A valine on one strand of the NlpC/P60 domain-containing protein from Maritalea lay at the heart of this binding site, touched by both helices of a 63-residue minibinder. Around it, the target offered nonpolar side chains, accessible backbone and several arginines. Every structure and binding effect described here was predicted computationally, and none is an experimental finding.

Target sequence: MTTSESVIACAKSWLGTPYLHQAAAKDIGCDCLGLILGVGRELGVALPRTVPAYSANWRDPHSGGELERMADRYLIRQAPGKAHPGDILLFRMRRDLPAKHCAILIAPTQMIHAQEGVGTIQLTFDTPWQRRLVARYNFPN

Starting binder and first lead: MSEAERLERKFAEARRLRREFNRRNAEAYFEMLAKGVSFEAIQEFLAEETRKLEREIRRVLRQ

Co-folded model of the target and the binder:
């Protein structure tokens, strides 16, 4: 059973995991999707075992909407509205490109994500990120 | 030293380098946020740092 509290606690336990493309290994390496997969697995959610190949370059117009398609397949898409702690956030870096980034909201204005070049960090879910929000999801039970 | 031991040392060094790069970049990232650097400029900085790390990793693994 996943709850907002369990998702938030689990996400916090991933803080400090280095960024590594196509990885989902706590304390060793993860990318943005790998963080979501890792948290979900710790909570017993039925998710893909490996991070699928996808281009991390958000400027690449030829890379499709694989991240959103996977989120729609494996997670519960929320109705439009305000984000709530425990939500999985999906971002588009530009309006004309597919969504290629994601995070976990842990407080009304705080999120955790694995940032390329930086690793798994907590930061403010502020206006630049809010404007890029495409969709919100929850883990299934 | 065996070839396997040599490879393990290279991978361990690469992991250490990645962790150190990520740590330093996190500090710079938060500093830029506090200074009001634009979202786009921050993303460009991180992309360049990632390219630098990739080059250093290749050098380490090639030695």
């Amino acid at each position: 059973m996943t709850t907002s509290e369990s998702v938030i606690a689990c996400a916090k336990s991933w803080l400090g995991t280095p960024y590594l493309h196509q990885a989902a290994a706590k304390d060793i390496g993860c990318d943005c999707l790998g963080l979501i997969l890792g948290v979900g697995r710790e909570l017993g959610v039925a998710l893909p075992r490996t991070v699928p190949a996808y281009s991390a370059n958000w400027r690449d117009p030829h890379s499709g909407g694989e991240l959103e398609r996977m989120a729609d397949r494996y997670l519960i898409r929320q109705a439009p509205g305000k984000a709530h702690p425990g939500d999985i956030l999906l971002f588009r870096m530009r309006r004309d490109l597919p969504a290629k980034h994601c995070a976990i909201l842990i407080a009304p204005t705080q999120m955790i994500h694995a940032q390329e070049g930086v690793g798994t960090i907590q930061l403010t879910f502020d206006t630049p990120w809010q404007r890029r929000l495409v969709a919100r999801y929850n883990f299934p039970n | 030293m065996s070839e396997a031991e040599r490879l393990e040392r290279k991978f361990a060094e690469a992991r250490r380098l990645r962790r150190e790069f990520n740590r330093r970049n996190a500090e710079a990232y938060f500093e830029m946020l506090a200074k009001g650097v634009s979202f786009e400029a921050i993303q460009e900085f991180l992309a360049e740092e990632t390219r630098k790390l990739e080059r250093e990793i290749r050098r380490v693994l090639r030695q």

## Mutant 1: p.Tyr29Glu and p.Phe30Tyr

On binder helix 1, Tyr29 lay against the target's Val118, Ile121 and Leu123, and Phe30 also touched Ile121. The double substitution was strongly disfavored by the calculation. No reliable bound arrangement emerged. Putting a charge against nonpolar side chains was a plausible cause, although the two changes were not separated.

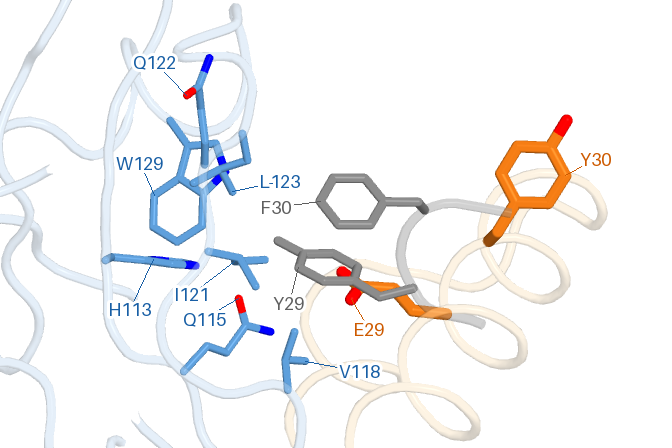
Binder p.Tyr29Glu and p.Phe30Tyr near target Val118, Ile121 and Leu123, with old side chains in gray, new ones in orange and target residues in blue. Only one of the repeated predictions is pictured each time, with dashes for its possible hydrogen bonds; some don't hold up in repeat predictions, and the text doesn't count them.

## Mutant 2: p.Glu44Asp

Glu44, on binder helix 2, formed a salt bridge with target Arg59. Shortening it improved predicted binding, and this mutant became the current lead. Asp44 kept the bridge and added a hydrogen bond to target Trp58, suggesting that the shorter acid suited this loop better. Binder Glu40 also met Trp58, while losing its bridge to target Arg132.

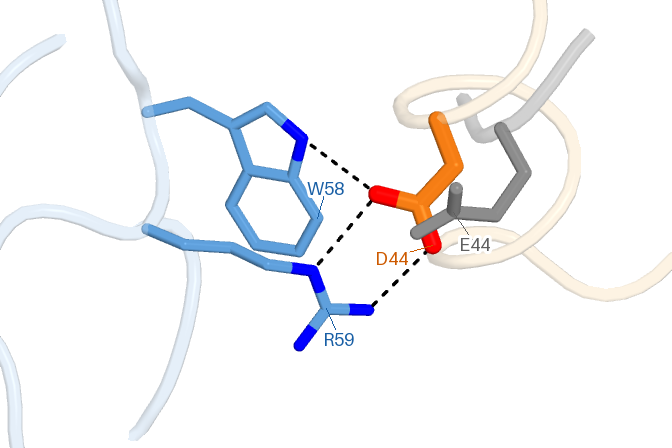
Binder p.Glu44Asp beside target Trp58 and Arg59.

## Mutant 3: p.Ala26Gly and p.Gln43Glu

Binder Ala26 grazed target Val118, while Gln43, on helix 2, rested against target Trp58 and Met93 and hydrogen-bonded to Gln115. Predicted binding was greatly reduced, with no dependable placement of the binder. Glycine may have loosened helix 1, or glutamate may have buried a charge where a neutral amide had fitted.

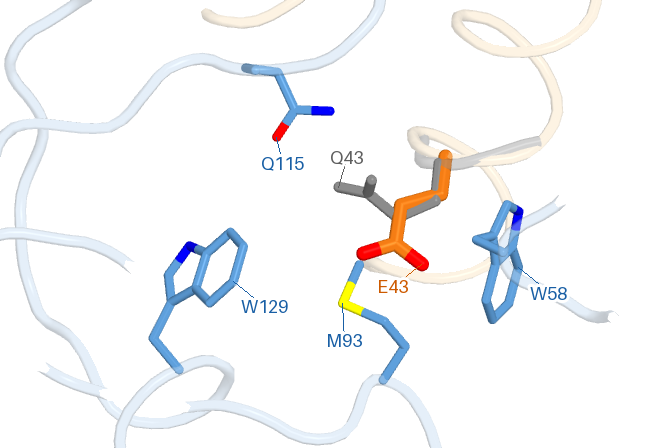
Binder p.Gln43Glu, overlaid on the earlier design's pose, near target Trp58, Met93 and Gln115.

## Mutant 4: p.Phe39Gln

Phe39, on binder helix 2, nestled among the target's Met93, Pro128, Trp129 and Arg132. With glutamine there, the modelled interface deteriorated sharply. No convincing complex remained, probably because a polar amide could not replace the ring's broad nonpolar surface.

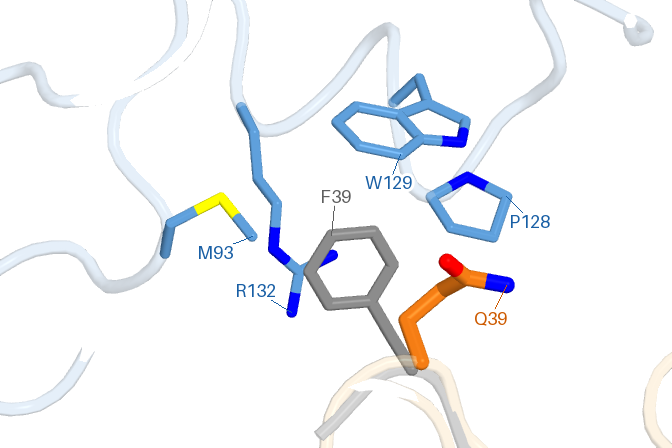
Binder p.Phe39Gln, overlaid on the earlier pose, among target Met93, Pro128, Trp129 and Arg132.

## Mutant 5: p.Leu46Met

Further along helix 2, binder Leu46 touched target Gln115 and Val118. Methionine was expected to enhance affinity and joined Asp44 in the current lead. It lay against target Gly117 and Val118, while binder Tyr29 gained contact with Gln115 and binder Asn25 lost its packing against Gly117. An unbranched, flexible chain may have been easier to accommodate here.

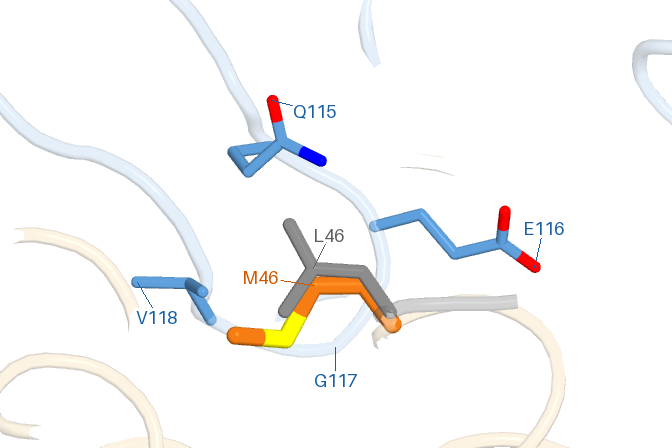
Binder p.Leu46Met beside the target stretch from Gln115 to Val118.

## Mutant 6: p.Arg16Gln

Arg16, on binder helix 1, had no lasting contact with the target. Predicted binding was essentially unchanged, and the substitution was not kept. Glutamine found no partner either, consistent with a position outside the interface.

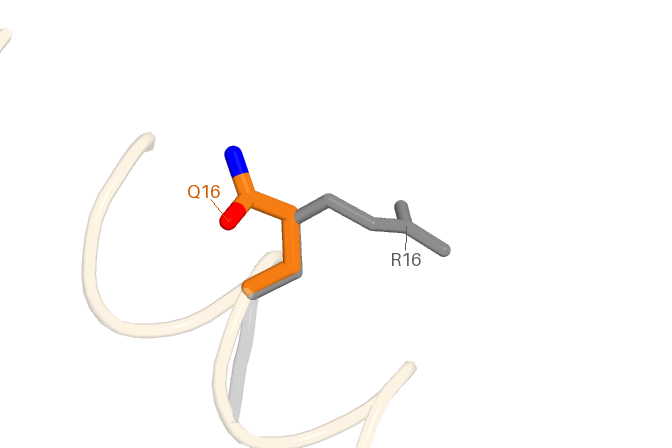
Binder p.Arg16Gln, with no target residue close enough to draw.

## Mutant 7: p.Tyr29Glu and p.Phe39Lys

Binder Tyr29 now covered target Gln115, Val118, Ile121 and Leu123, and binder Phe39 met Met93, Trp129 and Arg132. The calculation heavily disfavored replacing both rings with charged side chains and could not place the binder reliably. Lost aromatic packing was the likely reason, in keeping with the earlier mutants at these positions.

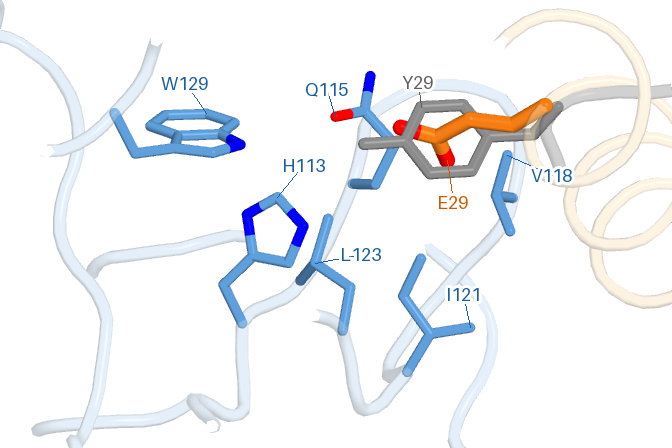
Binder p.Tyr29Glu, overlaid on the earlier pose, near target Val118, Ile121 and Leu123.

## Mutant 8: p.Met46Gly

This substitution removed the binder side chain lying against target Gly117 and Val118. The modelled interface fared about the same, and the current lead retained methionine. Gly46 only brushed target Glu116 and Gly117. Binder Asn25 gained contact with Val118, while binder Asn22 lost a hydrogen bond to the Gly117 backbone. Methionine's earlier advantage may therefore have owed more to removing leucine than to its own packing.

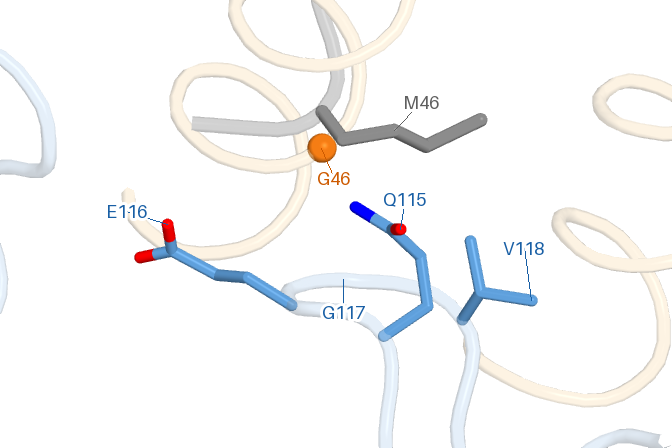
Binder p.Met46Gly beside target Glu116, Gly117 and Val118.

## Mutant 9: p.Glu40Lys

In the current lead, Glu40 on helix 2 leaned against target Trp58 and Arg94 and formed salt bridges with Arg59 and Arg94. Reversing its charge was expected to reduce affinity severely. No trustworthy binding mode was found, presumably because lysine turned attraction to the arginines into repulsion.

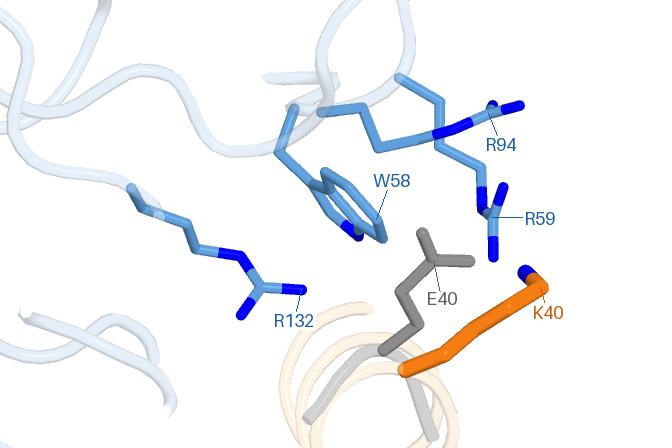
Binder p.Glu40Lys, overlaid on the earlier pose, near target Trp58, Arg59, Arg94 and Arg132.

## Mutant 10: p.Arg15Leu and p.Asp44Arg

Arg15, on binder helix 1, lightly touched target Ile28, while binder Asp44 engaged Trp58 and Arg59. Predicted binding was drastically reduced, leaving the binder's position uncertain. An arginine facing target Arg59 was the likelier culprit, though p.Arg15Leu was never tested alone.

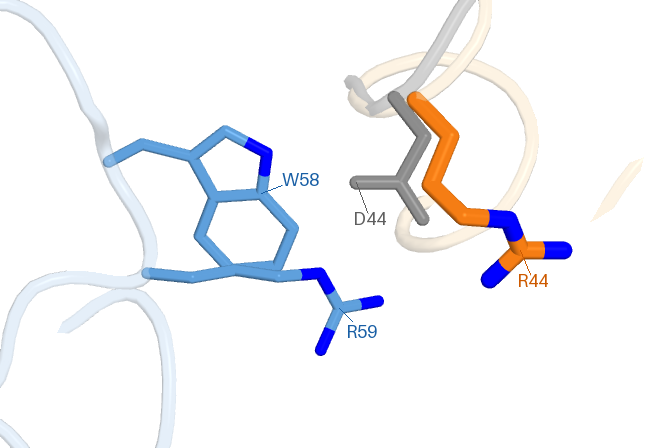
Binder p.Asp44Arg, overlaid on the earlier pose, beside target Trp58 and Arg59.

## Mutant 11: p.Leu33Phe

Leu33, on binder helix 1, made no consistent contact with the target. The calculation was roughly indifferent to phenylalanine, so leucine stayed. The ring reached target Pro128, and binder Tyr29 gained a hydrogen bond to target Gln115, but the extra contacts brought no clear predicted benefit.

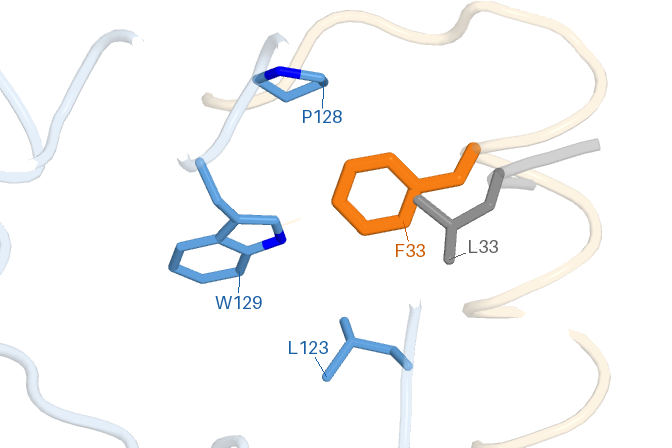
Binder p.Leu33Phe near target Leu123, Pro128 and Trp129.

## Mutant 12: p.Asp44Leu

Binder Asp44 held a hydrogen bond to target Trp58 and a salt bridge to Arg59. The modelled interface deteriorated with leucine, which only skimmed Arg59. Binder Glu40 also lost its bridges to target Arg59 and Arg94, although binder Phe39 picked up Pro128. The binder's neighboring acids seemed to work as a network, with one helping to position the other.

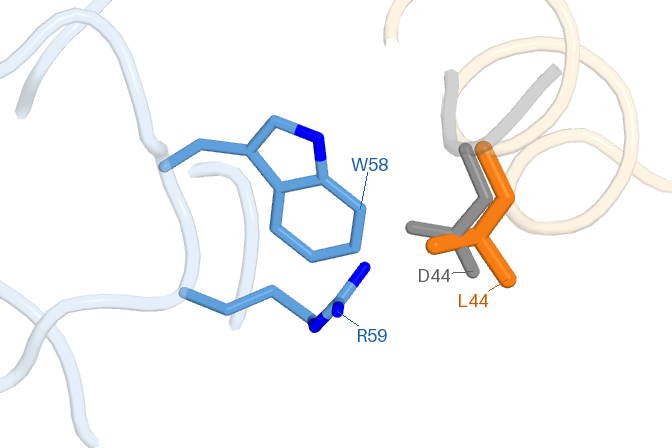
Binder p.Asp44Leu beside target Trp58 and Arg59.

## Mutant 13: p.Gln43Arg

Binder Gln43 sat against target Trp58 and Met93, hydrogen-bonded to Gln115. Arginine was strongly disfavored by the calculation, which gave no credible complex. It was probably too long for this space, and it brought positive charge toward target Arg59 and Arg94.

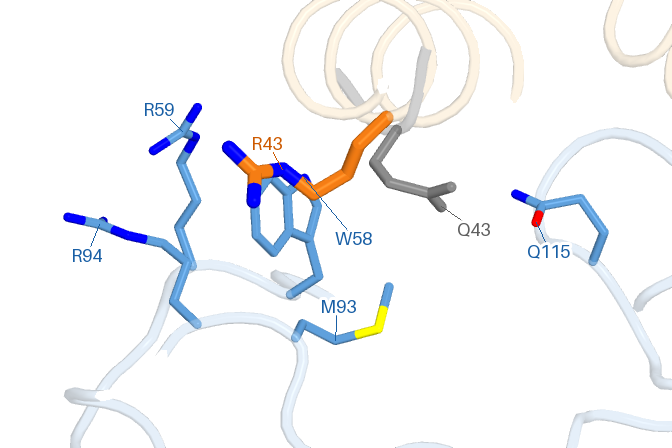
Binder p.Gln43Arg, overlaid on the earlier pose, among target Trp58, Arg59, Met93, Arg94 and Gln115.

## Mutant 14: p.Ala47Leu and p.Glu54Asp

On binder helix 2, Ala47 had glancing contact with target Trp58 and Glu116, as did Glu54 with target Leu20. Together, the substitutions reduced predicted binding. Leu47 reached target Asn57, while Asp54 had no steady partner. Binder Asn25 and Phe39 gained packing, but Asn22 lost its hydrogen bond to the backbone of target Gly119. Either change might have shifted how the helices sat.

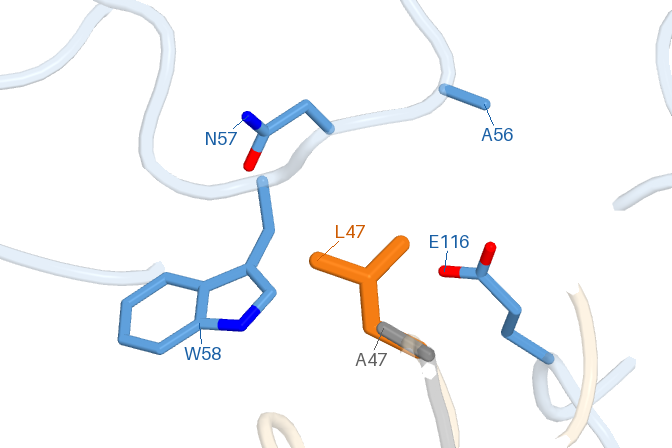
Binder p.Ala47Leu near target Asn57, Trp58 and Glu116.

## Mutant 15: p.Glu54Ile

Binder Glu54, just within reach of target Leu20, was next changed alone. Isoleucine was expected to reduce affinity. It made no lasting contact, binder Asn22 again lost its bond to target Gly119, and binder Phe30 parted from target Leu123. The local contacts did not explain the result, so the effect may have been indirect.

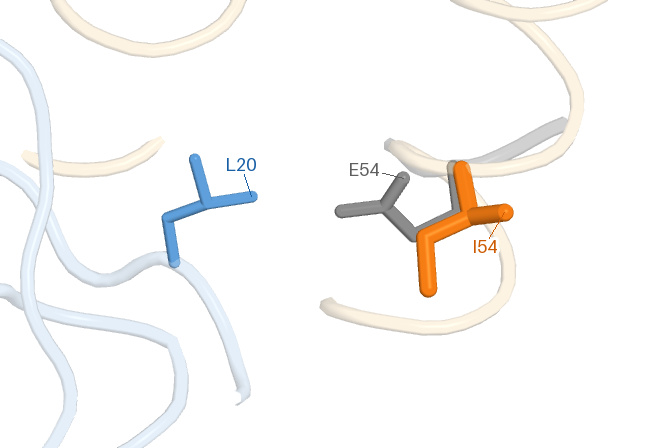
Binder p.Glu54Ile near target Leu20.

## Mutant 16: p.Phe30Thr and p.Met46Gln

Binder Phe30 covered target Ile121 and Leu123, while binder Met46 met Gly117 and Val118. The modelled interface deteriorated badly, and no well-defined arrangement survived. Since position 46 had tolerated glycine, suspicion fell on the loss of the ring, although a poorly placed glutamine could also have contributed.

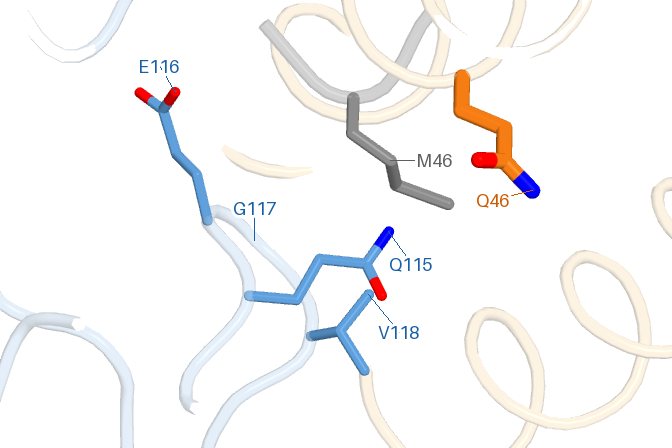
Binder p.Met46Gln beside the target stretch from Gln115 to Val118.

## Mutant 17: p.Ala26Gln and p.Ala28Ile

On binder helix 1, Ala26 scarcely reached target Val118, and Ala28 had no steady contact. Predicted binding improved, and both substitutions entered the current lead. Gln26 lay across target Val118 and Ile121, although binder Asn22 lost its hydrogen bond to the target's Gly117 backbone. Binder Ile28 remained off the interface. Fuller packing by glutamine was a plausible explanation, but neither substitution was tested separately.

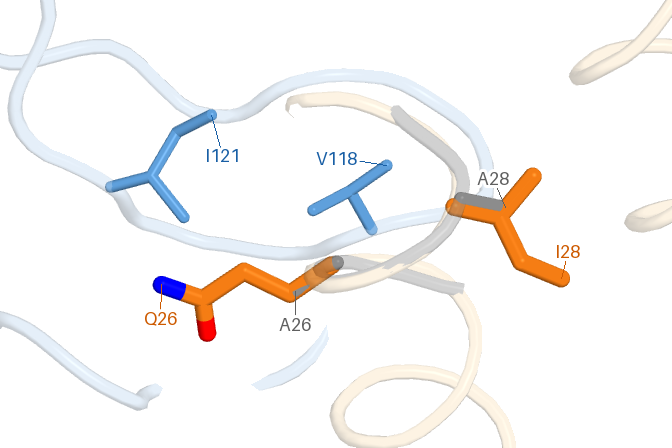
Binder p.Ala26Gln and p.Ala28Ile, with target Val118 and Ile121.

## Mutant 18: p.Ser2Thr

Ser2, in the loop at the binder's N terminus, had no regular partner on the target. Threonine left predicted binding much the same and was not adopted. It also made no steady contact, which probably explained the indifference.

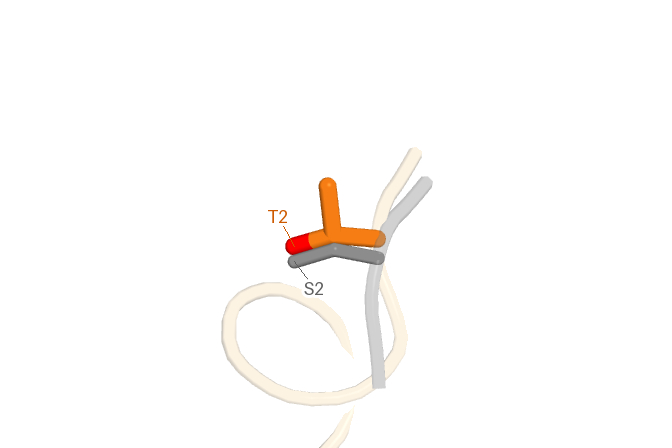
Binder p.Ser2Thr, with no target residue near enough to show.

## What the target wanted

The best design was mutant 17, carrying p.Ala26Gln, p.Ala28Ile, p.Glu44Asp and p.Leu46Met. Its predicted binding was greatly improved over the start, and its interface was modelled with confidence.

Final binder: MSEAERLERKFAEARRLRREFNRRNQEIYFEMLAKGVSFEAIQDFMAEETRKLEREIRRVLRQ

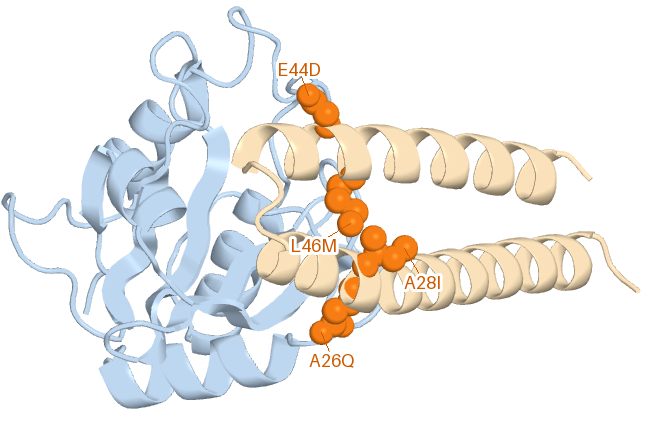
The final complex, with the target in pale blue, the binder in pale orange and side chains that differ from the start as orange spheres.

The predictions favored aromatic cover for the target's nonpolar patches. The clearest case was binder Phe39 against target Met93 and Trp129. Paired substitutions also supported binder Tyr29 and Phe30, with Gln26 alongside, over the target's Val118, Ile121 and Leu123. Binder Arg19, Asn22, Asn25 and Thr50 supplied hydrogen bonds to the target backbone, though none was varied.

Near target Trp58, Arg59 and Arg94, the calculation preferred acids at binder positions 40 and 44, particularly the shorter aspartate at 44, with a neutral glutamine at 43. Position 46 accepted methionine or glycine, and position 54 did best as glutamate. The changes to avoid, by these predictions, were trading the aromatic rings for polar or charged side chains and pointing positive charge at the target's arginines.